Editing an antibody Fv against a Rufibacter sorting domain

The binder covered a patch of strands and adjoining loops, mixing hydrophobic side chains with lysines, on the secretion system C-terminal sorting domain-containing protein of Rufibacter sp. DG15C. All structures and outcomes here were predicted by a structural model, and none was verified by experiment.

Target: MKHFILLVVVCLSFYQLPAQVRKTAPLPTDLKADAKTEAEPLTVSVFPNPTNGVINISLEGFEGKKTDLRIMNVIGNIVYREVVYDPSNHFVKSVDLNKLAKGLYYVKLDAEEYSEVRKVILR

Starting Fv: VH: EVQLVESGGGLVQPGGSLRLSCAASGFTVKYAEMHWVRQAPGKGLEWVAYIHPVLSAKYYADSVKGRFTISADTSKNTAYLQMNSLRAEDTAVYYCARGNDDEENPGNFIVYWGQGTLVTVSS VL: DIQMTQSPSSLSASVGDRVTITCRASQSIDSDLAWYQQKPGKAPKLLIYSASTLQSGVPSRFSGSRSGTDFTLTISSLQPEDFATYYCQQVDRFPFTFGQGTKVEIK

Folding the sequences together gives this model.
Amino acid sequence: MKHFILLVVVCLSFYQLPAQVRKTAPLPTDLKADAKTEAEPLTVSVFPNPTNGVINISLEGFEGKKTDLRIMNVIGNIVYREVVYDPSNHFVKSVDLNKLAKGLYYVKLDAEEYSEVRKVILR
Amino acid sequence: EVQLVESGGGLVQPGGSLRLSCAASGFTVKYAEMHWVRQAPGKGLEWVAYIHPVLSAKYYADSVKGRFTISADTSKNTAYLQMNSLRAEDTAVYYCARGNDDEENPGNFIVYWGQGTLVTVSS
Amino acid sequence: DIQMTQSPSSLSASVGDRVTITCRASQSIDSDLAWYQQKPGKAPKLLIYSASTLQSGVPSRFSGSRSGTDFTLTISSLQPEDFATYYCQQVDRFPFTFGQGTKVEIK
Repeated sequence: MKHFILLVVVCLSFYQLPAQVRKTAPLPTDLKADAKTEAEPLTVSVFPNPTNGVINISLEGFEGKKTDLRIMNVIGNIVYREVVYDPSNHFVKSVDLNKLAKGLYYVKLDAEEYSEVRKVILR
Repeated sequence: EVQLVESGGGLVQPGGSLRLSCAASGFTVKYAEMHWVRQAPGKGLEWVAYIHPVLSAKYYADSVKGRFTISADTSKNTAYLQMNSLRAEDTAVYYCARGNDDEENPGNFIVYWGQGTLVTVSS
Repeated sequence: DIQMTQSPSSLSASVGDRVTITCRASQSIDSDLAWYQQKPGKAPKLLIYSASTLQSGVPSRFSGSRSGTDFTLTISSLQPEDFATYYCQQVDRFPFTFGQGTKVEIK
């Protein structure tokens, strides 16, 4: 049996000390501490609601999160679907619903572990 | 007339399982927003779970994720809450509830409540 | 998760008094706030939805208002039947969290 396994374990021990002791150019520690406790929330807004035809779906904090957007009628039929593979941090999508029947619709939004449903009224 | 009747509450040991039922009448569960809300003895209300069957949408409070499963049997017009790995802090009256169905007011508020079923988790 | 901070936790008041109960949301929830009344041994009852809209059948002495993330339930002239516990609930996004409740006791 060769001793190369023991050498690998010793090498891993050396990697931890230099990186943990030296801070390079991250945000100041006090700002990082505040940022950790105030993690930016994921926010979805759908407006206007009620709408006369066009809605805006605003996504806040979804940067880099593949987002599946579906609009469904009351019996569950999908009337609009879009997958946004790389939304910006302040993403807005306008959807024209003018060709649809007046009434209640659901906007369902799925991104990683985030999931949300909103009601919207088309008048 | 909308009615919600919970059943299936009782005494169960920690680590045990229990399934609550919510028999609905006066509306179709398949197309409704159904909730479970619980209240520990002498304490406030806690939202537990949501289902919209036709949208395939389910949401849970963090305190019950991974342990509780909301479901519906649309042929029986009944919603369920499967509760596994029960803990003493799950002791509560469990209310079945139905969300807003007003097609002119797009809110997620709860309009109809059952009378609740008591779950006691104790050795 | 959005935390709802409700105050006071309890209060005592006389018939005819104006009563004010407040809820503060930890984040913006627009006007997606409901108020419920619960009497001992009973299920909750919806009073106010969308922060300020009175549910059908609820007496006009109840009203709701919003200023930013601060929400207020007001009972303009307290009646004996208003002895109950009151809860706010944010319904903007899951999980739909409640405030801890305000018990109103009639002197």

HC and LC mark the binder's heavy and light chains, and residues without either label belong to the target. Numbering runs sequentially along each chain and follows no antibody scheme. Each variant was made from the best design so far and compared with it.

1. HC V54L lengthened a CDR-H2 side chain that rested on the target loop at I75 and G76. The variant ranked far worse and was dropped. Leucine touched the same residues, but HC Y31 lost I75, and new contacts elsewhere with K108 and L104 did not compensate. The longer side chain probably disturbed a close fit against the loop.

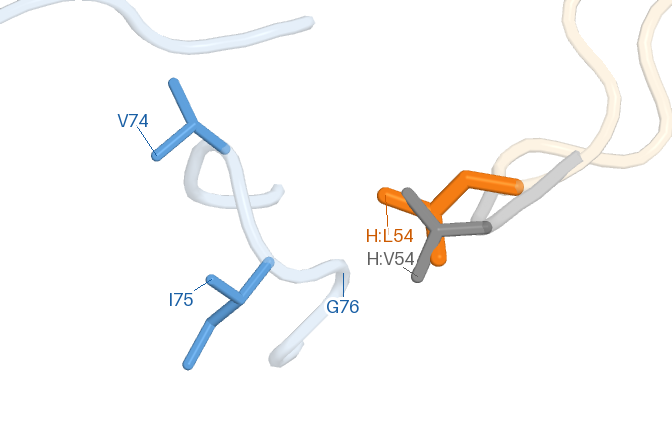
HC V54L beside target V74, I75 and G76, with the old side chain gray, the new one orange and target residues blue. Only one of the repeated predictions is pictured each time, with dashes for its possible hydrogen bonds; the text counts only contacts that most of the models share.

2. LC D92W put a large aromatic in CDR-L3, where the aspartate hydrogen-bonded to R118 through its backbone. Predicted binding was essentially unchanged, so the edit was not kept. The bond survived, and LC R93 gained one to the L42 backbone. A main-chain contact plausibly depends little on the side chain.

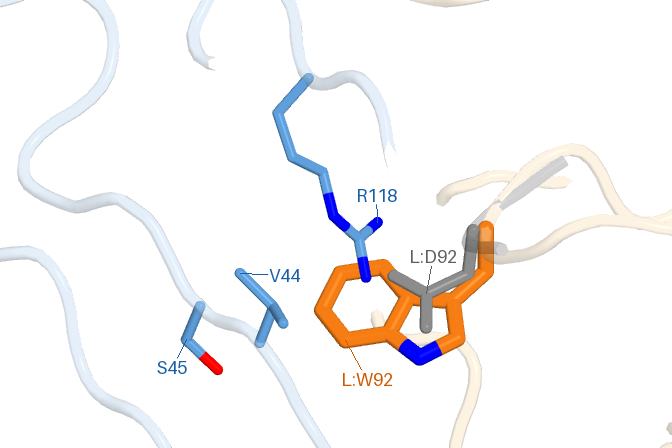
LC D92W near target V44, S45 and R118.

3. HC L55I/N105D changed a CDR-H2 leucine that lay against M72 and Y106, and a CDR-H3 asparagine with no steady target contact. The pair outperformed the start in silico and became the best design so far. HC I55 kept both partners, while HC D105 only grazed I121. HC Y59 gained a hydrogen bond to the V117 backbone, and LC F94 now packed against V117. The Fv may have settled better onto that strand, but neither edit was tested alone.

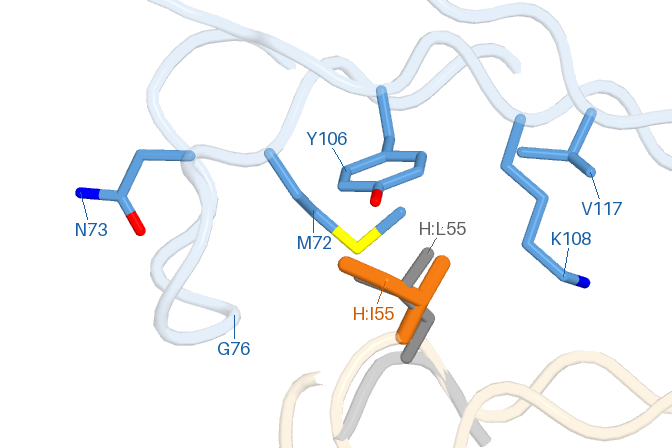
HC L55I with target M72, Y106 and neighboring residues.

4. HC V54L/N100D combined leucine at the I75/G76 contact with an acid in CDR-H3, where the asparagine now only brushed K119. The variant was far less likely to bind, by the model, and was discarded. It had no reliable pose from which to read contacts. HC V54L had already done badly alone and may have been enough, leaving the effect of HC N100D unknown.

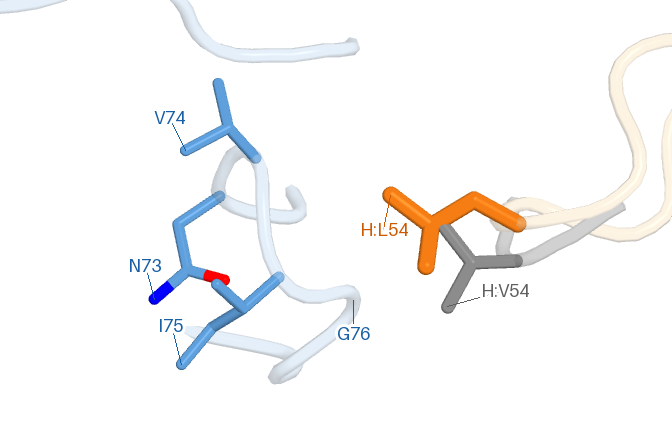
HC V54L beside target N73, V74, I75 and G76.

5. HC N108Y enlarged a CDR-H3 residue that made only glancing contact with K119. It ranked about the same and was not carried forward. Tyrosine lay along V117, R118 and K119 and hydrogen-bonded to the V117 backbone. There was evidently room for a ring, though the contacts did not explain why it brought no gain.

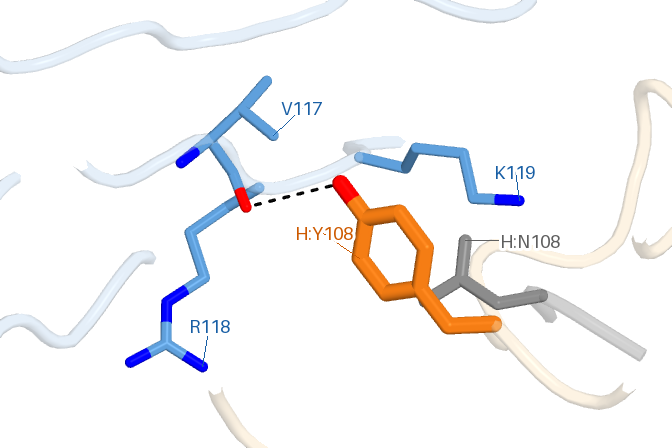
HC N108Y with target V117, R118 and K119.

6. HC E104D shortened a CDR-H3 acid that skimmed I121. Predicted binding held level, and the glutamate stayed. Aspartate made equally faint contact with I121. With the charge preserved and so little interaction, side-chain length probably mattered little.

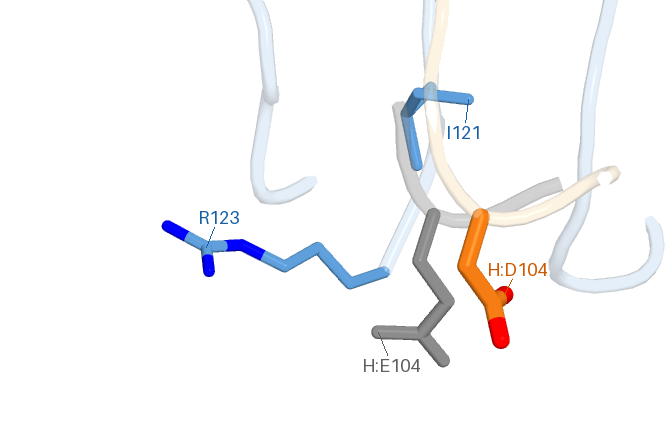
HC E104D near target I121 and R123.

7. HC A57F added a ring to a CDR-H2 alanine that scarcely reached K108. Predicted binding was stronger, making this the best design so far. Phenylalanine spread over S115, E116 and V117, while HC Y59 gave up its contacts with S115 and E116. The backbones of HC I55 and HC S56 gained hydrogen bonds to K108. The ring likely covered strand surface that alanine could not reach and helped seat the loop.

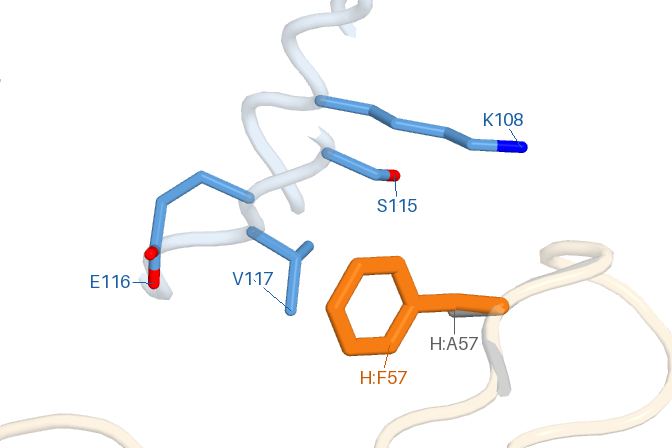
HC A57F with target K108, S115, E116 and V117.

8. LC F94T swapped the CDR-L3 ring that sat against V117 for a small polar side chain. The variant underperformed badly in silico, so phenylalanine was retained. Threonine made no lasting contact with the target. It was presumably too short and polar to replace the hydrophobic cover over V117.

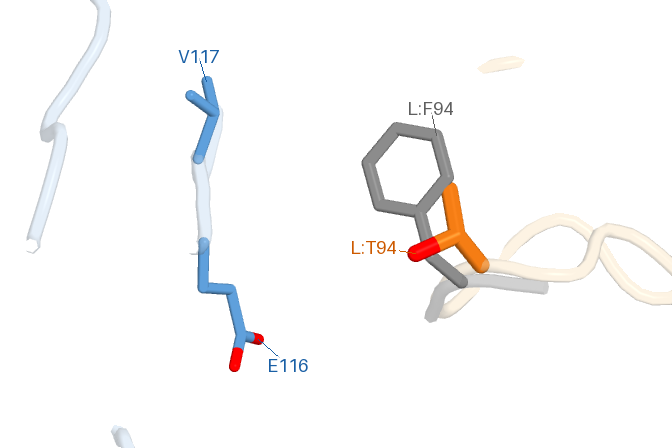
LC F94T near target E116 and V117.

9. HC F57R/G107Y replaced the ring over S115, E116 and V117, along with a CDR-H3 glycine whose backbone hydrogen-bonded to K119. Predicted binding was much weaker, and both edits were dropped. The model could not place the Fv with confidence. Arginine may have sacrificed flat packing while bringing positive charge near K108, and tyrosine may have crowded a turn suited to glycine. Either or both could have been responsible.

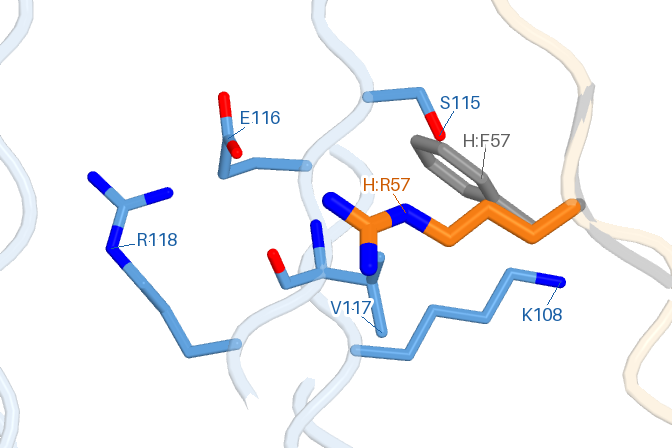
HC F57R laid onto the earlier design's pose, near target K108, S115, E116 and V117.

10. HC P106S put a hydroxyl in CDR-H3, where proline had leaned on K119 and I121. This variant ranked better and took over as the best design so far. Serine kept both contacts and added a hydrogen bond to N49, while HC E33 gained packing against K119. The likely advantage was a small side chain that still fitted and could also bond to the asparagine, as proline's ring could not.

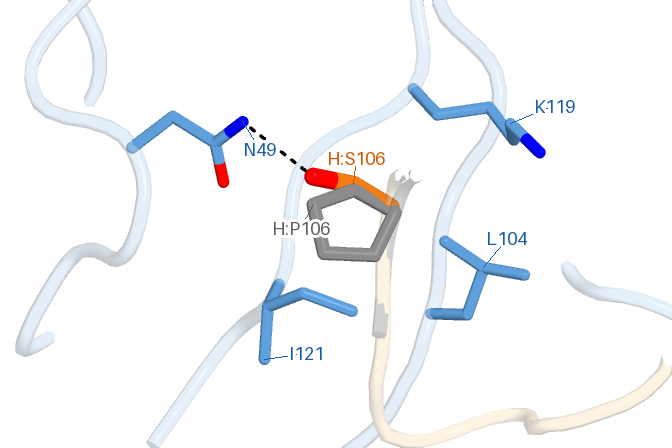
HC P106S with target N49, K119 and I121.

11. HC I55D introduced a charge where isoleucine packed against M72 and Y106 and bonded to K108 through its backbone. Predicted binding was sharply reduced, and isoleucine stayed. No dependable pose emerged. Leucine and isoleucine had both fitted here, which suggested a need for a hydrophobe: aspartate would shed water against methionine and an aromatic ring with little in return.

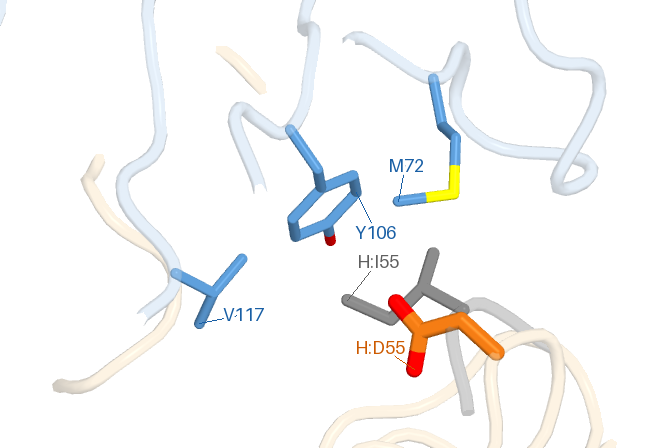
HC I55D laid onto the earlier design's pose, near target M72, Y106 and V117.

12. HC N108D made an acid of the asparagine, which by now hydrogen-bonded to K119. The variant ranked far worse and was set aside. Yet aspartate formed a salt bridge with K119, and HC E103 picked up L104, so the contacts did not account for the drop. Since neutral tyrosine had been tolerated, charge was a possible cause. CDR-H3 was already very acidic, and HC E33 already paired with that lysine.

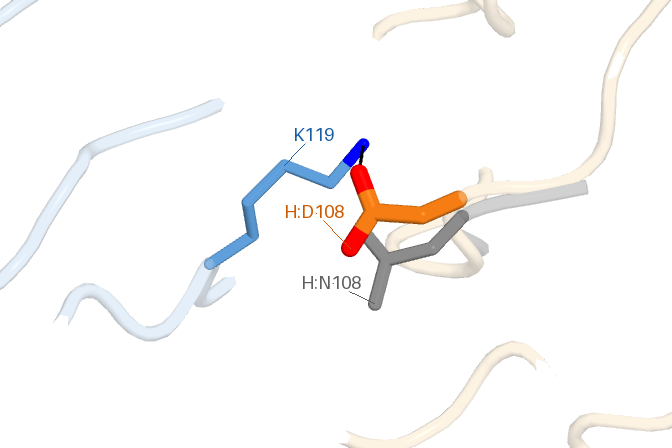
HC N108D beside target K119.

13. HC S56F placed an aromatic at a CDR-H2 position that held K108 by a backbone hydrogen bond. Predicted binding stayed much the same, so serine remained. The bond persisted, and neighboring HC F57 gained contact with K108. The new ring found no packing partner on the target, which probably explained its small effect.

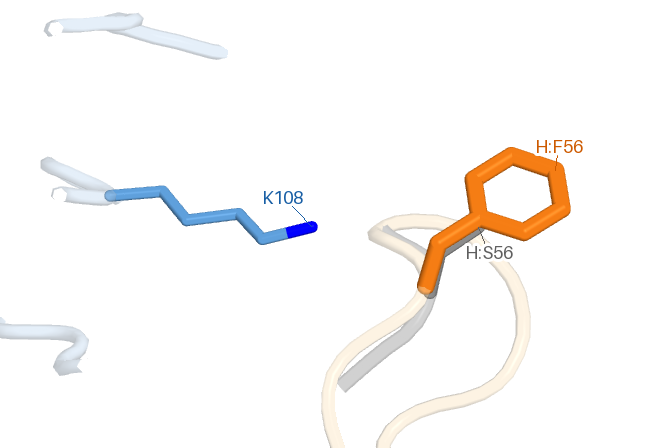
HC S56F beside target K108.

14. HC E33L removed the CDR-H1 carboxylate that hydrogen-bonded to Y106 and both packed against K119 and formed a salt bridge with it. By the model, the variant was much less likely to bind, and it was not kept. Leucine hardly reached either residue, and the pose shifted. HC H52 lost its bond to Y106, HC N108 its bond to K119, and HC E103 its contact with V74, although HC F57 gained K108. The glutamate seemed to anchor a polar network that a hydrophobe could not maintain.

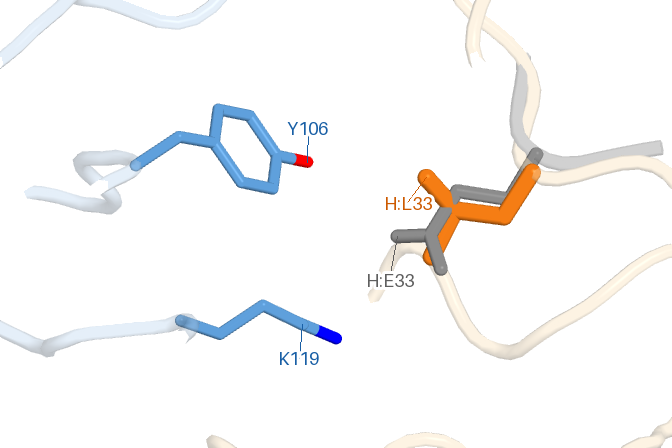
HC E33L with target Y106 and K119.

The best design overall was variant 10, carrying HC L55I/A57F/N105D/P106S with the LC unchanged. It ranked far better than the start, and its interface was predicted with confidence.

Final Fv: VH: EVQLVESGGGLVQPGGSLRLSCAASGFTVKYAEMHWVRQAPGKGLEWVAYIHPVISFKYYADSVKGRFTISADTSKNTAYLQMNSLRAEDTAVYYCARGNDDEEDSGNFIVYWGQGTLVTVSS VL: DIQMTQSPSSLSASVGDRVTITCRASQSIDSDLAWYQQKPGKAPKLLIYSASTLQSGVPSRFSGSRSGTDFTLTISSLQPEDFATYYCQQVDRFPFTFGQGTKVEIK

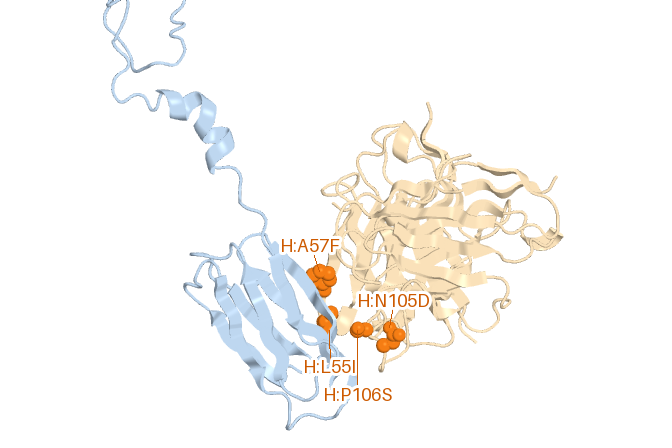
The whole final complex, with the target pale blue, the binder pale orange and side chains that differ from the start as orange spheres.

The predictions favored a polar core around target Y106 and K119: glutamate at HC 33 engaging both, HC H52 bonding to Y106, and HC G107 and HC N108 bonding to K119. Nearby, a small hydroxyl at HC 106 suited N49. Around that core they favored well-fitted hydrophobes: valine at HC 54 against I75 and G76, an aliphatic side chain at HC 55 against M72 and Y106, and aromatic rings at HC 57 and LC 94 over the strand carrying V117.

They disfavored leucine at HC 33 or HC 54, aspartate at HC 55 or HC 108, a small polar residue at LC 94, and the HC F57R/G107Y pair. Large rings at HC 56 and LC 92, where the backbone made the contact, brought no predicted benefit. Extra contacts, even a salt bridge, did not reliably improve predicted binding.